Designing an antibody against FliT

The target, flagellar protein FliT from Bacillales: MDELISALDKVTVEMVSRIHEASYEDLEKFVDERGLIVDQIIPYIDNGLDKRQQAEINRIFTHDEVLRERMQQLRDEALLKIKQINQAKLQKKSYEYYTVTDSYFIDKKN

The starting antibody Fv: VH: EVQLQQSGPELVKPGASVKMSCKASGYTFTNSYMHWVKQKPGQGLEWIGFIYLKDGITKYNEKFKGKATLTSDKSSSTAYMELSSLTSKDSAVYYCARFQLYSTGYFYWGQGTTLTVSS VL: DVLMTQTPLSLPVSLGDQASISCRSSQSLLLFFLLASVEWYLQKPGQSPKLLIYKIFFRFSGVPDRFSGSGSGTDFTLKISRVEAEDLGVYYCFQKHGSKNTFGGGTKLEIK

Computed backbone of the complex, before any changes:
Amino acid sequence: MDELISALDKVTVEMVSRIHEASYEDLEKFVDERGLIVDQIIPYIDNGLDKRQQAEINRIFTHDEVLRERMQQLRDEALLKIKQINQAKLQKKSYEYYTVTDSYFIDKKN
Amino acid sequence: EVQLQQSGPELVKPGASVKMSCKASGYTFTNSYMHWVKQKPGQGLEWIGFIYLKDGITKYNEKFKGKATLTSDKSSSTAYMELSSLTSKDSAVYYCARFQLYSTGYFYWGQGTTLTVSS
Amino acid sequence: DVLMTQTPLSLPVSLGDQASISCRSSQSLLLFFLLASVEWYLQKPGQSPKLLIYKIFFRFSGVPDRFSGSGSGTDFTLKISRVEAEDLGVYYCFQKHGSKNTFGGGTKLEIK
Repeated sequence: MDELISALDKVTVEMVSRIHEASYEDLEKFVDERGLIVDQIIPYIDNGLDKRQQAEINRIFTHDEVLRERMQQLRDEALLKIKQINQAKLQKKSYEYYTVTDSYFIDKKN
Repeated sequence: EVQLQQSGPELVKPGASVKMSCKASGYTFTNSYMHWVKQKPGQGLEWIGFIYLKDGITKYNEKFKGKATLTSDKSSSTAYMELSSLTSKDSAVYYCARFQLYSTGYFYWGQGTTLTVSS
Repeated sequence: DVLMTQTPLSLPVSLGDQASISCRSSQSLLLFFLLASVEWYLQKPGQSPKLLIYKIFFRFSGVPDRFSGSGSGTDFTLKISRVEAEDLGVYYCFQKHGSKNTFGGGTKLEIK
């Protein structure tokens, strides 16, 4: 059990330390990696852990809101990027129309 | 490849008990969970509980405490559910399902066992 | 006891529509995000349920990107950006919180 709690701590602290640089794929792998450890701890969470082990688990999980906020941020950024790509495609069509027209008239004046 | 094979349909009288089985193949039985789920005809899914296959720790939905008993046998890779004091309200399809609590990779459902409780 | 209230019970759509399905937990899931999770399942007639979304946000392997999950605290949402015929069936949210698990009541996604 102590080895599992130590592994949980290491995986969690490592992700938190680089959370602002983590990609969506990095977080997806982290969630799966951490989940494998948690699946081995959770049967004992209500009974079968001493006070020190419970306190360590509780401390590690205080990071979870920061992790959740980052996952939400990356999802929101992906949605905004898709919206920007669609708007850029529309603006590009308008720009290509004006650029062709403007370039033709400019070249004739020069 | 993971497969879950459930025992055949059961027709029983009110007041009896029934024990159904779920045999797993193609994966390590330890460090995994076997869940049981009830579905009455034309109705939604109800989670009954799980058994942690490493050491037989069980957790139950409060609605099924005293009704369902979950056990397992590592040597045969088989999980069991016993339902006691049967009534017509227990008539349903019962699924075993393998899924972890927080990791992914294995989401497998058995084919279901139909239980009919009839006089 | 934790309850998962799922709405709507029936969601009639036309193909190509956006669909949104909501679940509300009777208890907050914020403190232990990785010990508390919401999953979304689709059950087609005569089939076992299939996982779509796990850990509130993540699509399971092979699930199209038109499916997305969101939420926090007590409120969780599954969205389908453009409904296809293969998406029809009954959707269930499933709450995991420590060793306690609960299905929502289900939402039937069907053609108008």

The site is a largely helical surface where acidic Glu28, Asp32 and Asp39 mix with nonpolar Val38, Ile42 and Pro43, with Asp46 on a loop. Antibody residues are marked VH or VL, and unmarked residues belong to FliT. Numbering is sequential along each chain. Every structure and outcome here is a computational prediction, not an assay result.

1. Q: VH Ile57 packs on Pro43 and Tyr44, VH Tyr102 packs on Val38 and Ile42, and VL Arg59 has no steady contact. Are VH Ile57 to Met, VH Tyr102 to Thr and VL Arg59 to Phe worth keeping? A: No, predicted binding declines sharply. No reliable pose emerges, perhaps because threonine cannot cover the nonpolar patch under the ring.

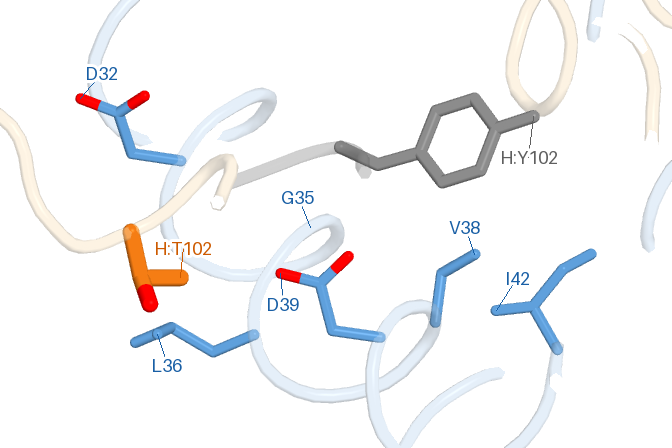
VH Tyr102 to Thr is overlaid on the earlier pose near Val38, Asp39 and Ile42, with the old side chain gray, the new orange and target residues blue. These views use one predicted model apiece and draw its polar contacts as dashes; the text follows the consensus of the predictions, so the two can differ.

2. Q: VL Leu30 rests on Arg68, VL Leu35 on Ile42 and Phe61, and VL Gly98 grazes Ile42. Are VL Leu30 to Ser, VL Leu35 to Met and VL Gly98 to Leu expected to increase affinity? A: No; little change is expected. The serine brushes Asp64, and the other two make no steady contact. VL Ser99 loses its hydrogen bond to Asp46, while the VL Gly69 backbone gains one to Arg75. The lost contacts seem dispensable or offset.

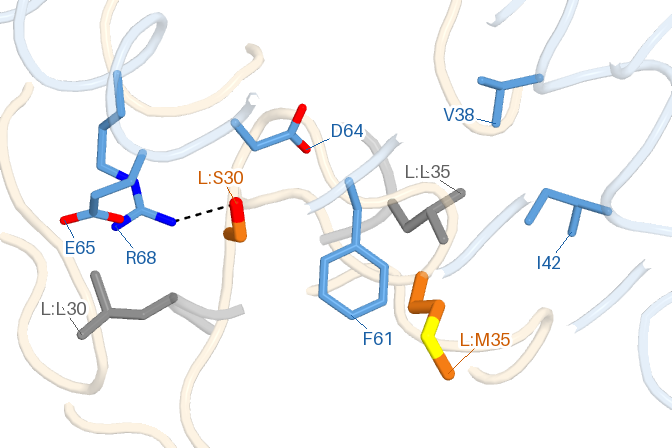
VL Leu35 to Met and VL Leu30 to Ser are shown with Ile42, Phe61, Asp64 and Arg68.

3. Q: VH Tyr102 covers Val38 and Ile42, framework VL Tyr54 skims Glu28 and Asp32, and VL Arg59 lacks a partner. Do VH Tyr102 to Arg, VL Tyr54 to Asn and VL Arg59 to Asp sacrifice binding strength? A: Yes, much predicted strength is sacrificed. The pose is again uncertain. Arginine may suit the nonpolar patch poorly, although both variants so far that alter VH Tyr102 also alter VL Arg59.

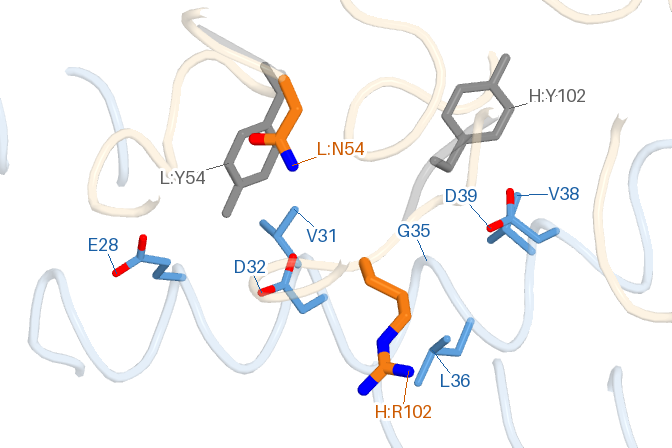
VH Tyr102 to Arg and VL Tyr54 to Asn are overlaid on the earlier pose near Glu28, Asp32, Val38 and Asp39.

4. Q: VH Tyr52 lies against Pro43, and VL Phe32 lightly touches Asn58 and Asp64. Would VH Tyr52 to His and VL Phe32 to Asn be worth adopting? A: No, predicted binding declines. The complex cannot be placed confidently. Aromatic rings stack well on proline, and the smaller, more polar histidine may do so less well.

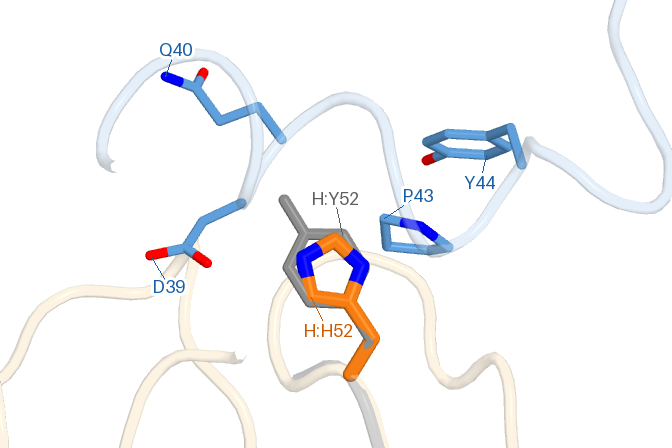
VH Tyr52 to His is overlaid on the earlier pose beside Pro43 and Tyr44.

5. Q: VH Asp55 hydrogen-bonds to Tyr44, and VL Gly98 grazes Ile42. Should VH Asp55 to Ser and VL Gly98 to Pro raise affinity? A: No; a decrease is expected. In a shifted pose, the proline packs on Ile42, but the serine only brushes Tyr44. The Asp46 bond is traded for one to Arg75, as in variant 2, so the missing Tyr44 bond or proline's rigidity is a likelier cause.

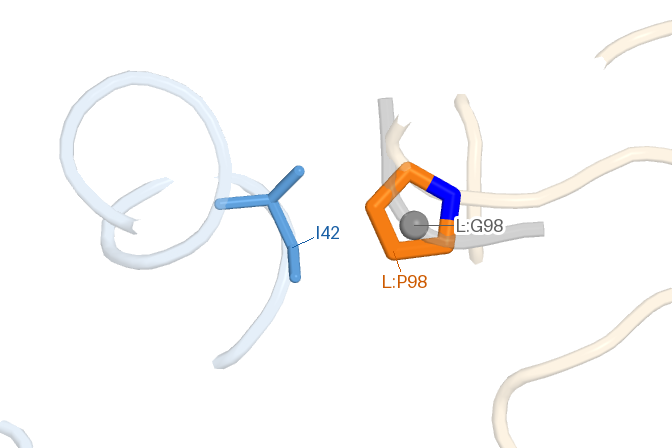
VL Gly98 to Pro is shown beside Ile42.

6. Q: VH Gln100 skims Asp39, VH Leu101 bonds to it through the backbone and packs on Ile42, and VL Asn101 has no steady contact. Do VH Gln100 to Arg, VH Leu101 to Phe and VL Asn101 to Ala cost binding strength? A: No, predicted strength improves, and all three carry forward. The pose shifts, and the arginine packs on Asp39. The phenylalanine keeps the backbone bond but not, in this model, the Ile42 packing, and the alanine stays out of contact. Positive charge beside Asp39 plausibly helps, though no replacement is tested alone.

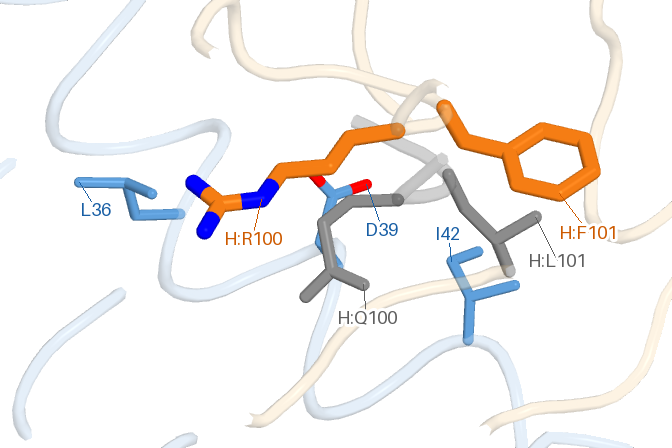
VH Leu101 to Phe and VH Gln100 to Arg are shown with Leu36, Asp39 and Ile42.

7. Q: VL Leu30 now grazes Phe61, VL Phe57 packs on Gln72 and Arg75, and VL Phe58 on Tyr24 and Glu28. Do VL Leu30 to Met, VL Phe57 to Tyr and VL Phe58 to Leu merit keeping? A: Not especially; predicted binding barely changes. The tyrosine retains Arg75, while the methionine just reaches Arg68 and the leucine Glu28. Gains elsewhere in the shifted pose, including a hydrogen bond from VH Asn31 to Gln40, may compensate for lost packing.

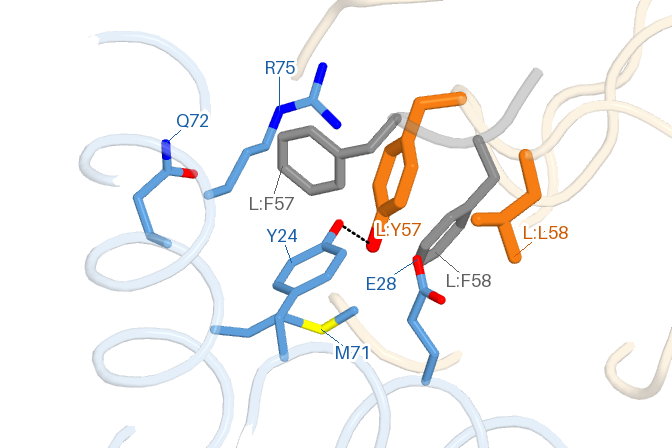
VL Phe57 to Tyr and VL Phe58 to Leu are shown with Tyr24, Glu28, Gln72 and Arg75.

8. Q: VH Ile57 packs on Pro43 and Tyr44, and VL Phe58 on Tyr24 and Glu28. Are VH Ile57 to Val and VL Phe58 to Tyr expected to increase affinity? A: Yes, an increase is expected, and both are kept. The valine still covers Pro43, and the tyrosine hydrogen-bonds to Glu28. As the pose shifts, VL Leu34 gains Leu67 and Met71, and VL Lys55 leaves Val31. A hydroxyl suits a carboxylate neighbor and may explain the gain.

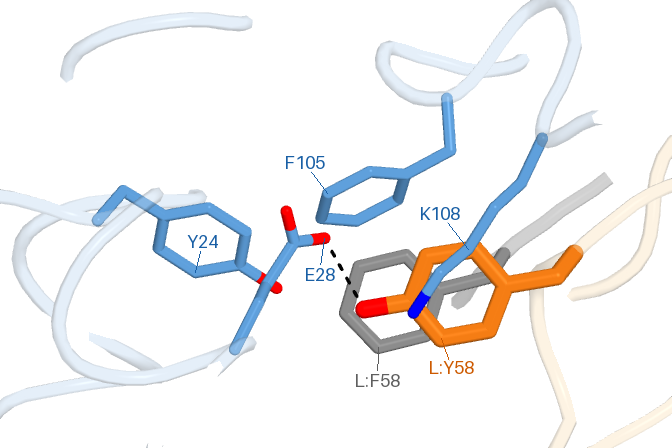
VL Phe58 to Tyr is shown with Tyr24, Glu28 and Lys108.

9. Q: VL Leu31 brushes Asp64, while VH Leu53 and VL Val38 have no steady contact. Do VH Leu53 to Pro, VL Leu31 to Val and VL Val38 to Leu sacrifice strength? A: Yes, predicted strength falls. None of the new residues steadily touches FliT, so contacts explain little. Proline might distort the loop carrying VH Tyr52.

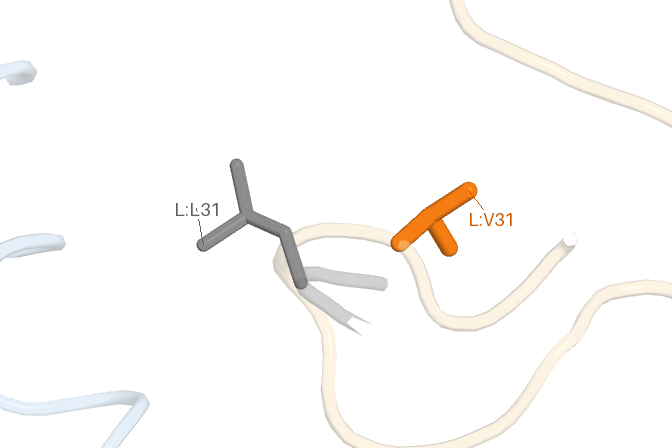
VL Leu31 to Val is shown with the old binder overlaid on the new pose and no target residue close enough to draw.

10. Q: VL Leu30 skims Arg68, VL Ser37 has no steady partner, and VL Gly98 grazes Ile42. Are VL Leu30 to Asn, VL Ser37 to Gln and VL Gly98 to Ile worth adopting? A: Yes, predicted binding improves, making this the best design so far. The asparagine and glutamine add no contacts, but in a shifted pose the isoleucine packs on Ile45 and VH Arg100 regains its packing on Asp39. Reaching Ile45, which leucine and proline at this position did not do, may be what helps.

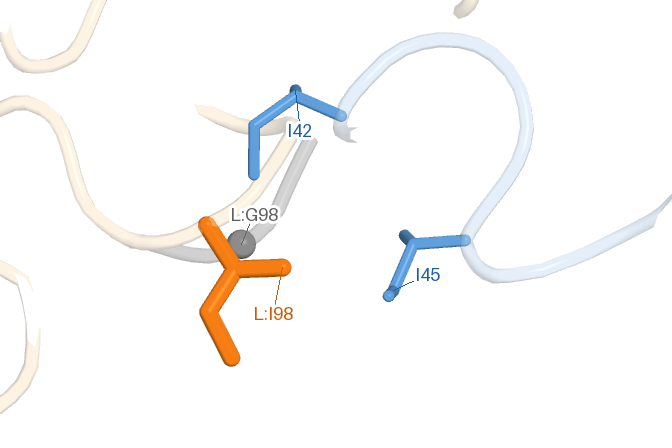
VL Gly98 to Ile is shown with Ile42 and Ile45.

11. Q: VH Tyr33 packs on Asp39 and Pro43 and hydrogen-bonds to the Asp39 backbone, while VL Leu34 now skims Arg34 and Asp64. Should VH Tyr33 to Ile and VL Leu34 to Met raise affinity? A: No; a large decrease is expected. The pose moves and the methionine packs on Phe30, Val31 and Leu67, but the isoleucine hardly reaches Asp39. Losing both ring and hydroxyl probably outweighs the new packing.

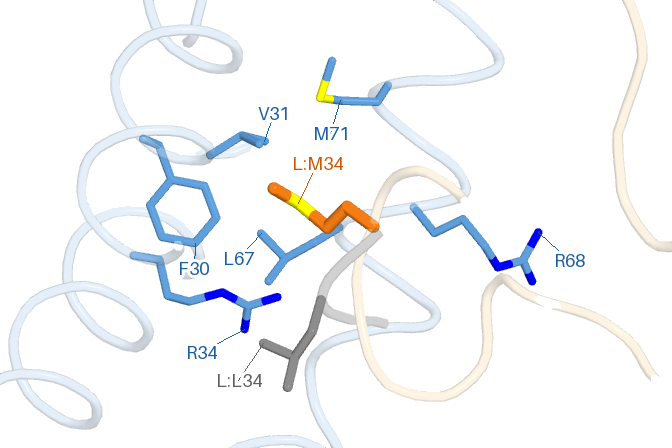
VL Leu34 to Met is shown near Phe30, Val31 and Leu67, with the old binder overlaid on the new pose.

12. Q: VH Phe50 grazes Pro43, and VH Tyr52 covers Pro43 and Tyr44. VH Ser103 sits against Gly35 and Leu36, bonding to Asp39 through both backbone and side chain. Do VH Phe50 to Ser, VH Tyr52 to Ser and VH Ser103 to Arg cost strength? A: Yes, predicted strength drops steeply. No dependable pose remains. Two rings are gone, and arginine is probably too large for the space against Gly35.

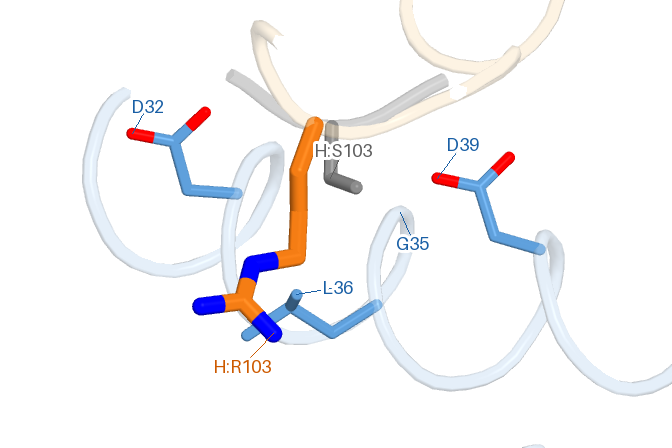
VH Ser103 to Arg is overlaid on the earlier pose near Gly35, Leu36 and Asp39.

13. Q: With the same starting contacts, would VH Tyr52 to Gly and VH Ser103 to Thr be worth keeping? A: No, predicted binding declines greatly. Again the pose is unresolved. Threonine keeps a hydroxyl but may crowd the helix, although losing the ring over Pro43 could suffice to explain the result.

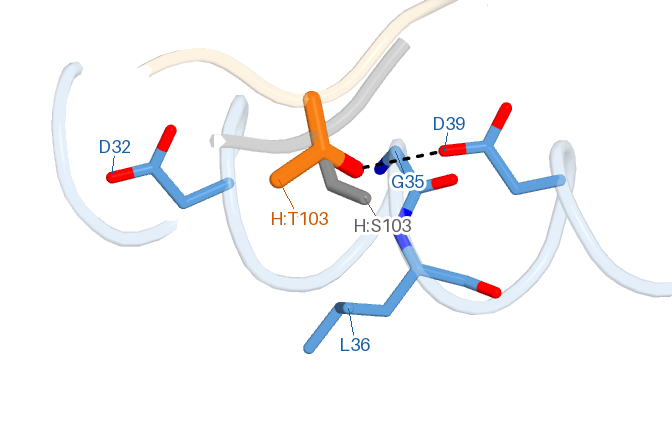
VH Ser103 to Thr is shown with Gly35, Leu36 and Asp39.

14. Q: VH Phe101 bonds to Asp39 and now packs on Ile42, VL Leu34 skims Arg34 and Asp64, and VL Ile98 packs on Ile45. Are VH Phe101 to Leu, VL Leu34 to Phe and VL Ile98 to Leu expected to increase affinity? A: No; a large decrease is expected. VH Leu101 keeps both contacts, VL Phe34 brushes Arg68 and Met71, and VL Leu98 only grazes Ile42. VL Phe33 gains Arg68, while VH Ser103 leaves Leu36. Losing Ile45 may contribute, but the contacts hardly account for so large a drop.

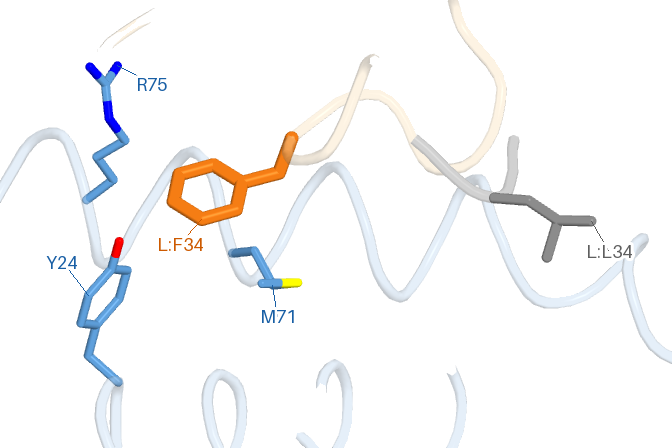
VL Leu34 to Phe is shown near Tyr24, Met71 and Arg75, with the old binder overlaid on the new pose.

15. Q: VH Tyr102 covers Val38 and Ile42, VL Leu35 now grazes Val31, and VL Lys55 forms a salt bridge with Asp32. Do VH Tyr102 to Asn, VL Leu35 to Phe and VL Lys55 to Val sacrifice strength? A: Yes, the predicted loss is large. The asparagine keeps Val38 and the backbone bond to Asp39 but loses Ile42, the phenylalanine reaches Ile45, and the valine cannot form the salt bridge. The pose shifts, and VH Ser103 loses its backbone bond to Asp39. New packing by VL Tyr58 on Tyr24 and Met71 apparently cannot repay these losses.

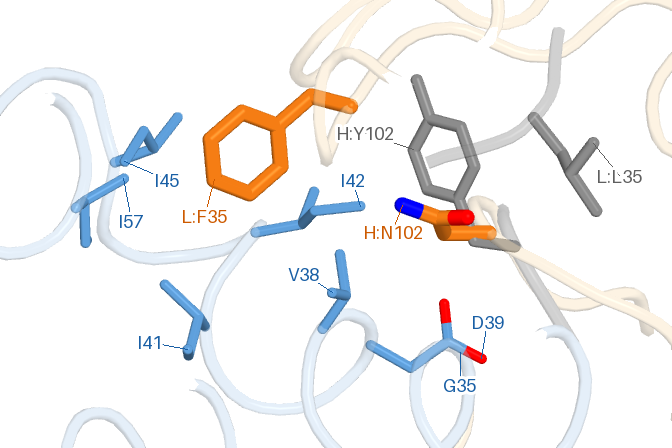
VH Tyr102 to Asn and VL Leu35 to Phe are shown with Gly35, Val38, Asp39, Ile42 and Ile45.

The best design is variant 10, which also carries the replacements from variants 6 and 8. It is predicted to bind far better than the start, with moderate confidence in its interface.

Its sequence: VH: EVQLQQSGPELVKPGASVKMSCKASGYTFTNSYMHWVKQKPGQGLEWIGFIYLKDGVTKYNEKFKGKATLTSDKSSSTAYMELSSLTSKDSAVYYCARFRFYSTGYFYWGQGTTLTVSS VL: DVLMTQTPLSLPVSLGDQASISCRSSQSLNLFFLLAQVEWYLQKPGQSPKLLIYKIFYRFSGVPDRFSGSGSGTDFTLKISRVEAEDLGVYYCFQKHISKATFGGGTKLEIK

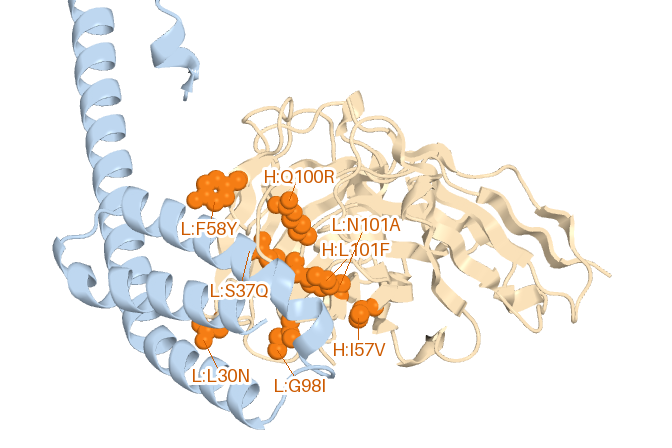
The final complex shows the target in pale blue and the binder in pale orange, with side chains that differ from the start as orange spheres.

The predictions favor a binder centered on Asp39, with backbone hydrogen bonds from VH Phe101, VH Tyr102 and VH Ser103, a small hydroxyl side chain at VH 103, and arginine alongside at VH 100. They favor tyrosines at VH 33, VH 52 and VH 102 to cover Pro43, Tyr44, Val38 and Ile42, with nonpolar VH Val57 on Pro43 and VL Ile98 on Ile45. Around this core they favor polar partners: VL Tyr58 for Glu28, VL Lys55 for Asp32, VH Asp55 for Tyr44, and VH Lys59 and VL Ser99 for Asp46. VL 30 appears tolerant. They disfavor replacing the three core tyrosines, enlarging VH Ser103, or trading hydrogen bonds and salt bridges for peripheral packing. Because every variant combines replacements, each single-position preference remains an inference.